Nanobody variants against a HEPN domain-containing protein

The target, a HEPN domain-containing protein from Alphaproteobacteria: MSLVSFPKSFTPDIALADTFFRNAAAHLDGADWAADRGRNNAALHAIAIALELLLKSHLLRTATDDRWNRRHIGHDLDKAARYAARAGLGLPPQLHSVIAQLHPHFQRGGFQRDASRSCPSGFSLDARHIARQLAQTLLEQERRVNNARCS

The starting nanobody (VHH): QVQLQESGGGLVQPGSSLRLSCAASGFTIEEHIMHWVRQAPGKGPEWVSIILGFLGSKNYATSVKGRFSISRDNPSKTLYLQMNSLRPEDSAVYYCARQSHKIPGLFLRMDYDYRGQGTQVTVSS

The site is mostly helical. The binder's CDR1 meets target Ser121, Leu125 and His129, CDR2 gathers around target Asp126, and CDR3 reaches from target Asp36 past Arg132 to a nonpolar patch of Phe21, Ala25, Ala135 and Leu139. Numbering is sequential along each chain and follows no antibody scheme.

All structures and outcomes here are computed, not measured. Each variant is made from the template, the best design so far.

1. Problem: Rate Gly53Phe, in CDR2, as positive, negative or null for affinity. Solution: Negative, by prediction. Gly53 hydrogen-bonds to target Asp126 through its backbone, whereas the variant cannot be placed reliably on the target. The ring is probably too bulky for so close an approach. The starting design remains the template.

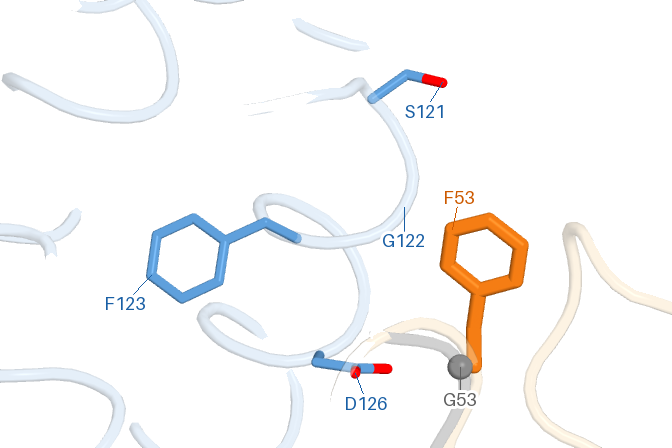
Gly53Phe, with the old side chain in gray, the new one in orange, and target Ser121, Gly122, Phe123 and Asp126 in blue. Only one of the repeated predictions is pictured each time, with dashes for its possible hydrogen bonds; the description keeps to bonds found in a majority of the models.

2. Problem: Predict the effect of Gly53Ala on complex formation. Solution: Complex formation is predicted to be strongly favoured. Alanine keeps the backbone bond to target Asp126 and adds contact with target Gly122. Its methyl group plausibly fills a small space where the target has no side chain. This variant becomes the template.

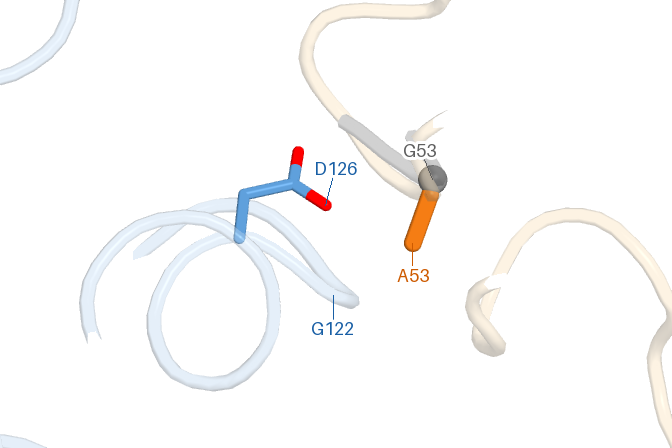
Gly53Ala beside target Gly122 and Asp126.

3. Problem: Consider Phe54Leu, in CDR2. Does it raise, lower or preserve binding? Solution: It lowers predicted binding sharply. Leucine retains the contacts with target Pro120, Gly122, Phe123 and Asp126 but misses Gln101, and binder Glu31 loses its hydrogen bond and packing with target Ser121. The branched side chain may fit awkwardly and shift the neighbouring loop. The template keeps Phe54.

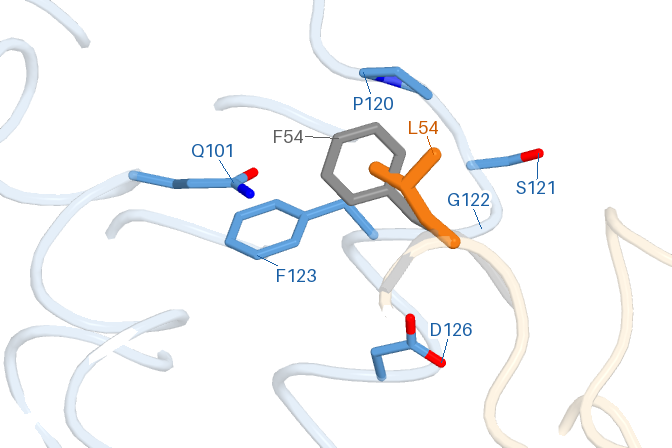
Phe54Leu with target Gln101, Pro120 to Phe123, and Asp126.

4. Problem: Rate Phe54Ala together with His101Arg, in CDR3, for affinity. Solution: Positive, as modelled. Ala54 keeps all of phenylalanine's partners except target Gln101. Arg101 gives up histidine's hydrogen bond to target Asp36 but still meets target Leu125 and Arg128, while the backbone of binder Ile103 gains a bond to target Asp32. The ring at 54 appears dispensable, though neither edit can be credited alone. Both enter the template.

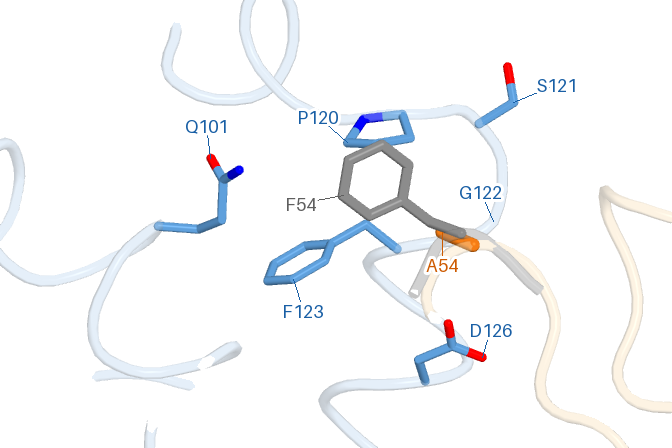
Phe54Ala with target Gln101, Pro120 to Phe123, and Asp126.

5. Problem: Predict how Glu31Asp, in CDR1, and Leu108Pro, in CDR3, affect complex formation. Solution: It is predicted to be strongly disfavoured. The shorter Asp31 still hydrogen-bonds to target Ser121 but no longer rests against it. Leu108 lies against target His129, Arg132 and Gln133, whereas proline only grazes Arg132. Other CDR3 contacts with target Asp29, Asp32 and Asp36 vanish, so proline may distort the loop, although either edit could contribute. Neither is kept.

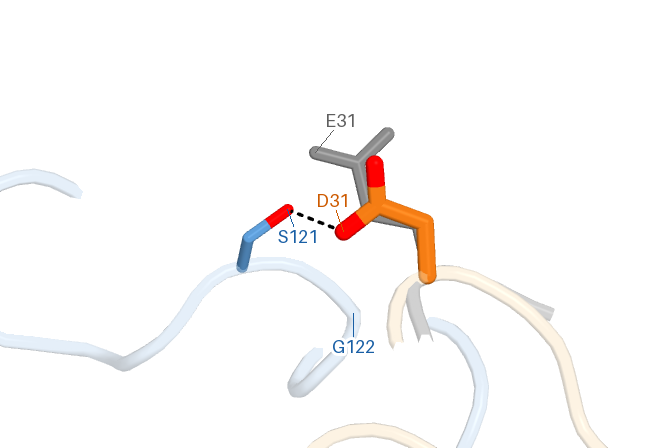
Glu31Asp beside target Ser121 and Gly122.

6. Problem: Consider Ala53Asn with Gly105Ala, in CDR3. Do they raise, lower or preserve binding? Solution: They greatly lower predicted binding. In the template, Ala53 sits against target Gly122 and Asp126, and the Gly105 backbone bonds to target Asp29 and Arg132. The variant yields no dependable model of the complex, perhaps because one or both positions lack room for a larger residue. The template stands.

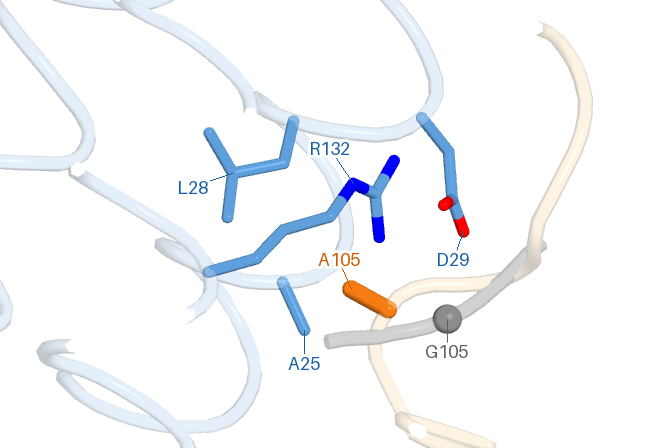
Gly105Ala among target Ala25, Leu28, Asp29 and Arg132.

7. Problem: Rate Phe107Trp, in CDR3, as positive, negative or null. Solution: Negative for predicted affinity. Phenylalanine makes a nonpolar contact with target Leu139, while tryptophan merely brushes target Arg132. Binder Arg101 also loses its backbone bond to target Arg128, and binder Lys102 its salt bridge to target Asp36. The larger ring seems to displace the loop. Phe107 stays.

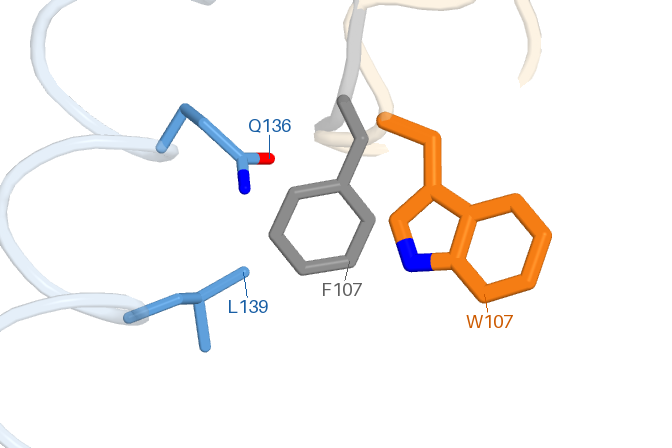
Phe107Trp near target Gln136 and Leu139.

8. Problem: Predict the effect on complex formation of Leu55His, in CDR2, with Leu106Gln, in CDR3. Solution: The complex is expected to be much less favoured. Leu55 lies against target Asp126 and bonds to it through the backbone, while Leu106 nestles among target Phe21, Ala25, Leu28 and Ala135. The variant has no convincing bound arrangement. A polar amide probably suits that oily patch poorly, but its effect is not isolated. Both leucines remain.

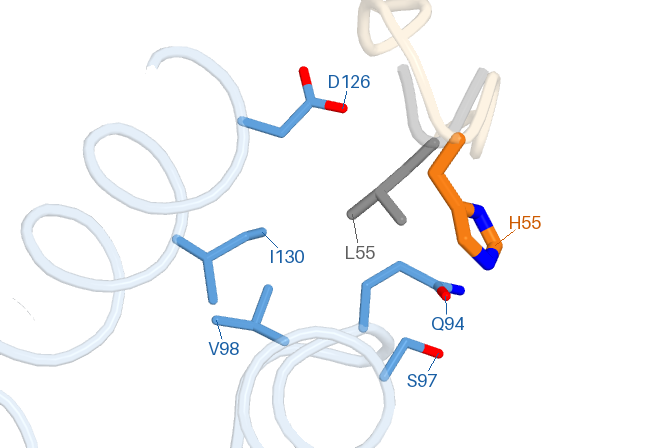
Leu55His with target Gln94, Ser97, Val98, Asp126 and Ile130.

9. Problem: Consider Ile29Phe, in CDR1, with Phe107Ile. Is binding raised, lowered or preserved? Solution: Lowered, by prediction. Neither residue at 29 touches the target consistently, and Ile107 meets target Leu139 as phenylalanine does. Binder Leu55 gains contact with target Phe123, while binder Glu31 loses its packing against target Ser121. These small shifts do not explain the result. The template is unchanged.

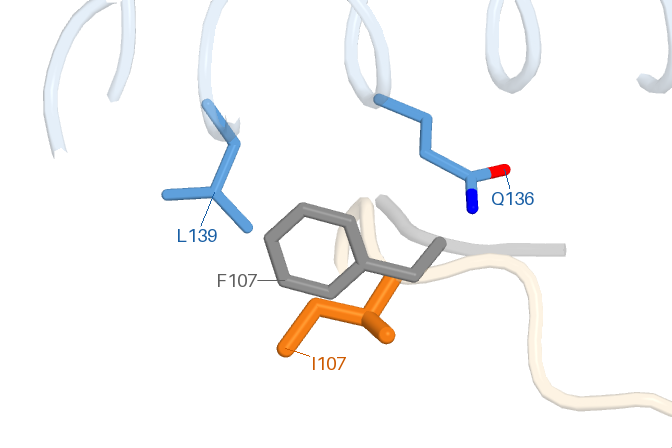
Phe107Ile near target Gln136 and Leu139.

10. Problem: Rate Leu55Asn with Lys102His, in CDR3, for affinity. Solution: Strongly negative, as computed. Asn55 keeps the backbone bond to target Asp126 but loses leucine's packing there. Lys102 forms a salt bridge with target Asp36, whereas the shorter, mostly neutral histidine only skims target Asp32. Binder Leu108 also leaves target His129. Lost packing, lost charge pairing or both may be responsible. Neither edit is kept.

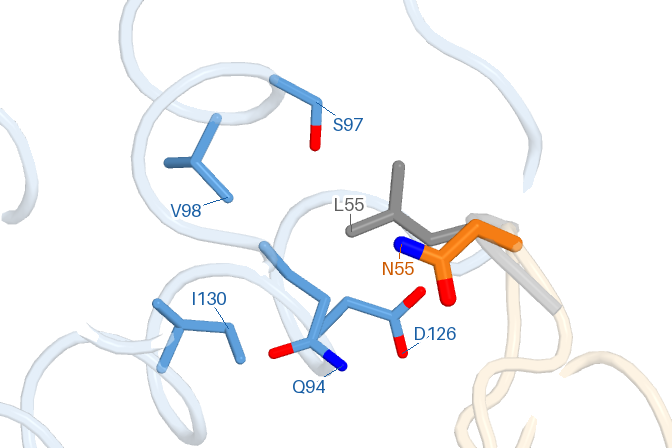
Leu55Asn with target Gln94, Ser97, Val98, Asp126 and Ile130.

11. Problem: Predict how Ala54Leu with Gln99His, in CDR3, affects complex formation. Solution: It is predicted to be heavily disfavoured. Leu54 holds on to target Phe123 and Asp126 but loses Pro120 and Gly122. Either residue at 99 only grazes target His129. The binder also loses packing against target Ser121 and His129, and its salt bridge to Asp36. This echoes variant 3 and suggests that leucine fits badly at 54, though His99 may contribute. The template stands.

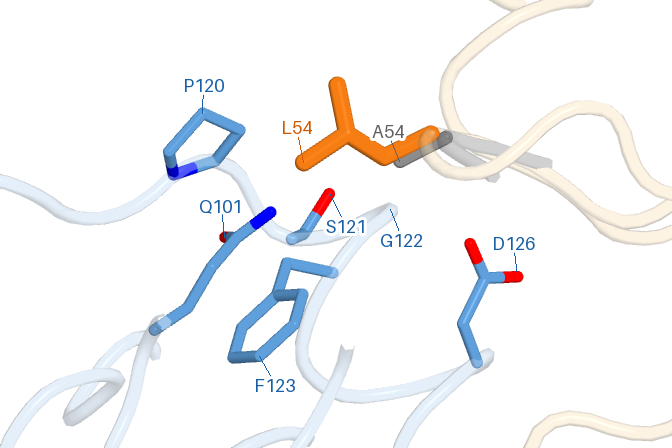
Ala54Leu with target Gln101, Pro120 to Phe123, and Asp126.

12. Problem: Consider Ser57Arg, in CDR2. Does it raise, lower or preserve binding? Solution: It lowers modelled binding greatly. Serine both touches and hydrogen-bonds to target Gln94, while arginine touches it without the bond. A small hydroxyl side chain probably matches the distance to this amide better than a long, charged one. Ser57 stays.

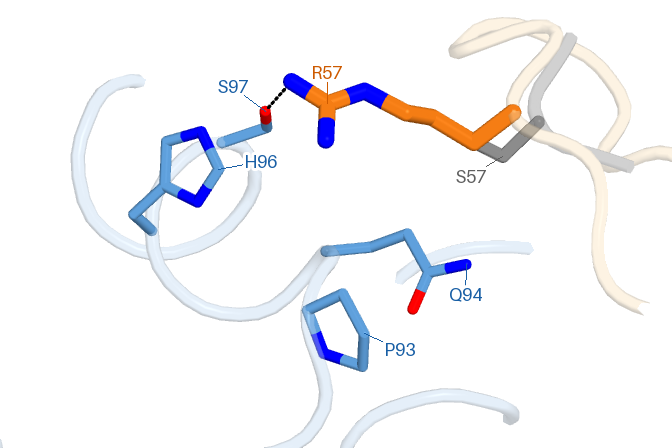
Ser57Arg beside target Pro93, Gln94, His96 and Ser97.

13. Problem: Rate Ser100Pro, in CDR3, as positive, negative or null. Solution: Positive for predicted affinity. Serine has no lasting contact, and proline only brushes target Leu125. Elsewhere, binder Lys102 gains contact with target Trp33 and binder Phe107 with target Gln136, while binder Leu108 leaves target His129 and Gln133. The benefit is probably indirect, with proline's rigid ring steadying a useful loop shape. Pro100 joins the template.

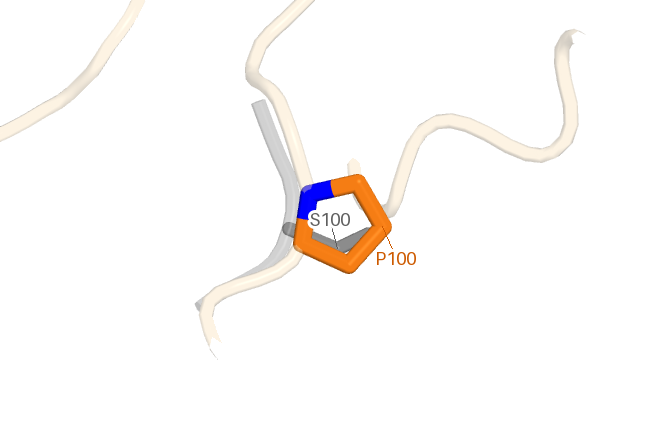
Ser100Pro, with no target residue near enough to be drawn.

14. Problem: Predict the effect of Lys102Asn on complex formation. Solution: It is predicted to be disfavoured. Lysine lies along target Asp32, Trp33 and Asp36, pairing its charge with Asp36. Asparagine keeps the Asp32 contact, loses Trp33 and replaces the salt bridge with a hydrogen bond. New binder contacts with target Gln94, Ser97 and Arg132 do not compensate, suggesting that the acidic patch prefers a long, positive side chain. Lys102 stays.

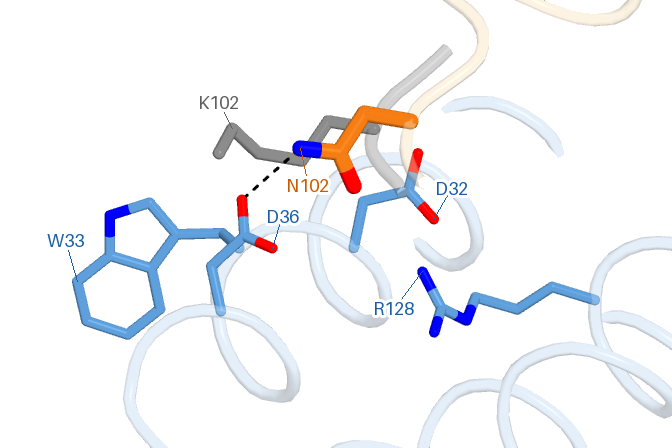
Lys102Asn among target Asp32, Trp33, Asp36 and Arg128.

15. Problem: Consider Pro100Leu with Leu106His. Do they raise, lower or preserve binding? Solution: They lower predicted binding sharply. Leu100 loses proline's light touch on target Leu125. Leu106 contacts target Phe21, Ala25 and Ala135 and makes a backbone bond to target Gln136, whereas histidine finds no stable partner. Binder Lys102 loses its salt bridge and some packing, although CDR2 gains contact with target Gln94 and Ser97. A vacated nonpolar patch, a looser loop or both could explain the drop. Neither edit is kept.

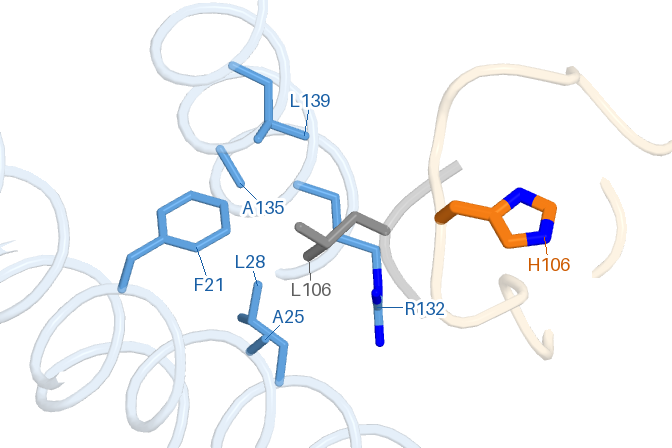
Leu106His among target Phe21, Ala25, Leu28, Arg132, Ala135 and Leu139.

The best design overall is variant 13, carrying Gly53Ala, Phe54Ala, Ser100Pro and His101Arg. It is predicted to bind far better than the start, and its interface is modelled with confidence.

Its sequence: QVQLQESGGGLVQPGSSLRLSCAASGFTIEEHIMHWVRQAPGKGPEWVSIILAALGSKNYATSVKGRFSISRDNPSKTLYLQMNSLRPEDSAVYYCARQPRKIPGLFLRMDYDYRGQGTQVTVSS

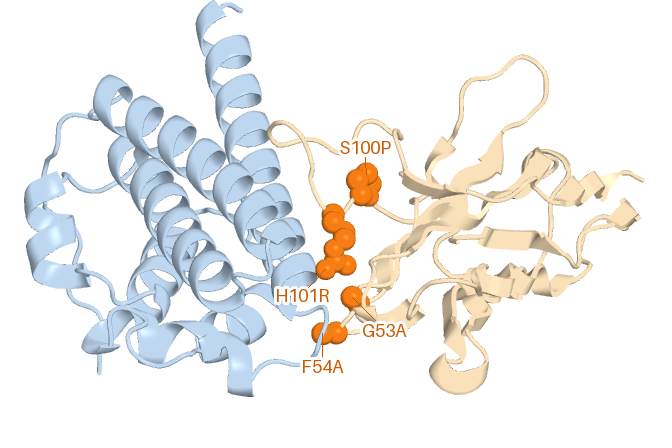
The whole final complex, with the target in pale blue, the binder in pale orange, and side chains that differ from the start as orange spheres.

What does this target want from a binder? In CDR2, the predictions favour a close approach, with the backbone of binder residues 53 to 55 bonded to target Asp126. Alanine is the best residue tried at 53, and serine at 57 supplies a hydrogen bond to target Gln94. Alanine at 54 and leucine at 55 also fit, though that evidence comes from paired edits.

In CDR3, they favour proline at 100, a positive lysine at 102 facing target Asp36, and phenylalanine at 107 against target Leu139. Nonpolar leucine at 106, changed only in pairs, covers target Phe21, Ala25 and Ala135, while the backbone of binder Arg101, Ile103 and Gly105 supplies bonds to target Asp32, Arg128 and Arg132.

The predictions argue against phenylalanine at binder position 53, leucine at 54, arginine at 57, asparagine at 102 and tryptophan at 107. With less certainty, they also discourage polar residues at 55 and 106, alanine at 105 and proline at 108.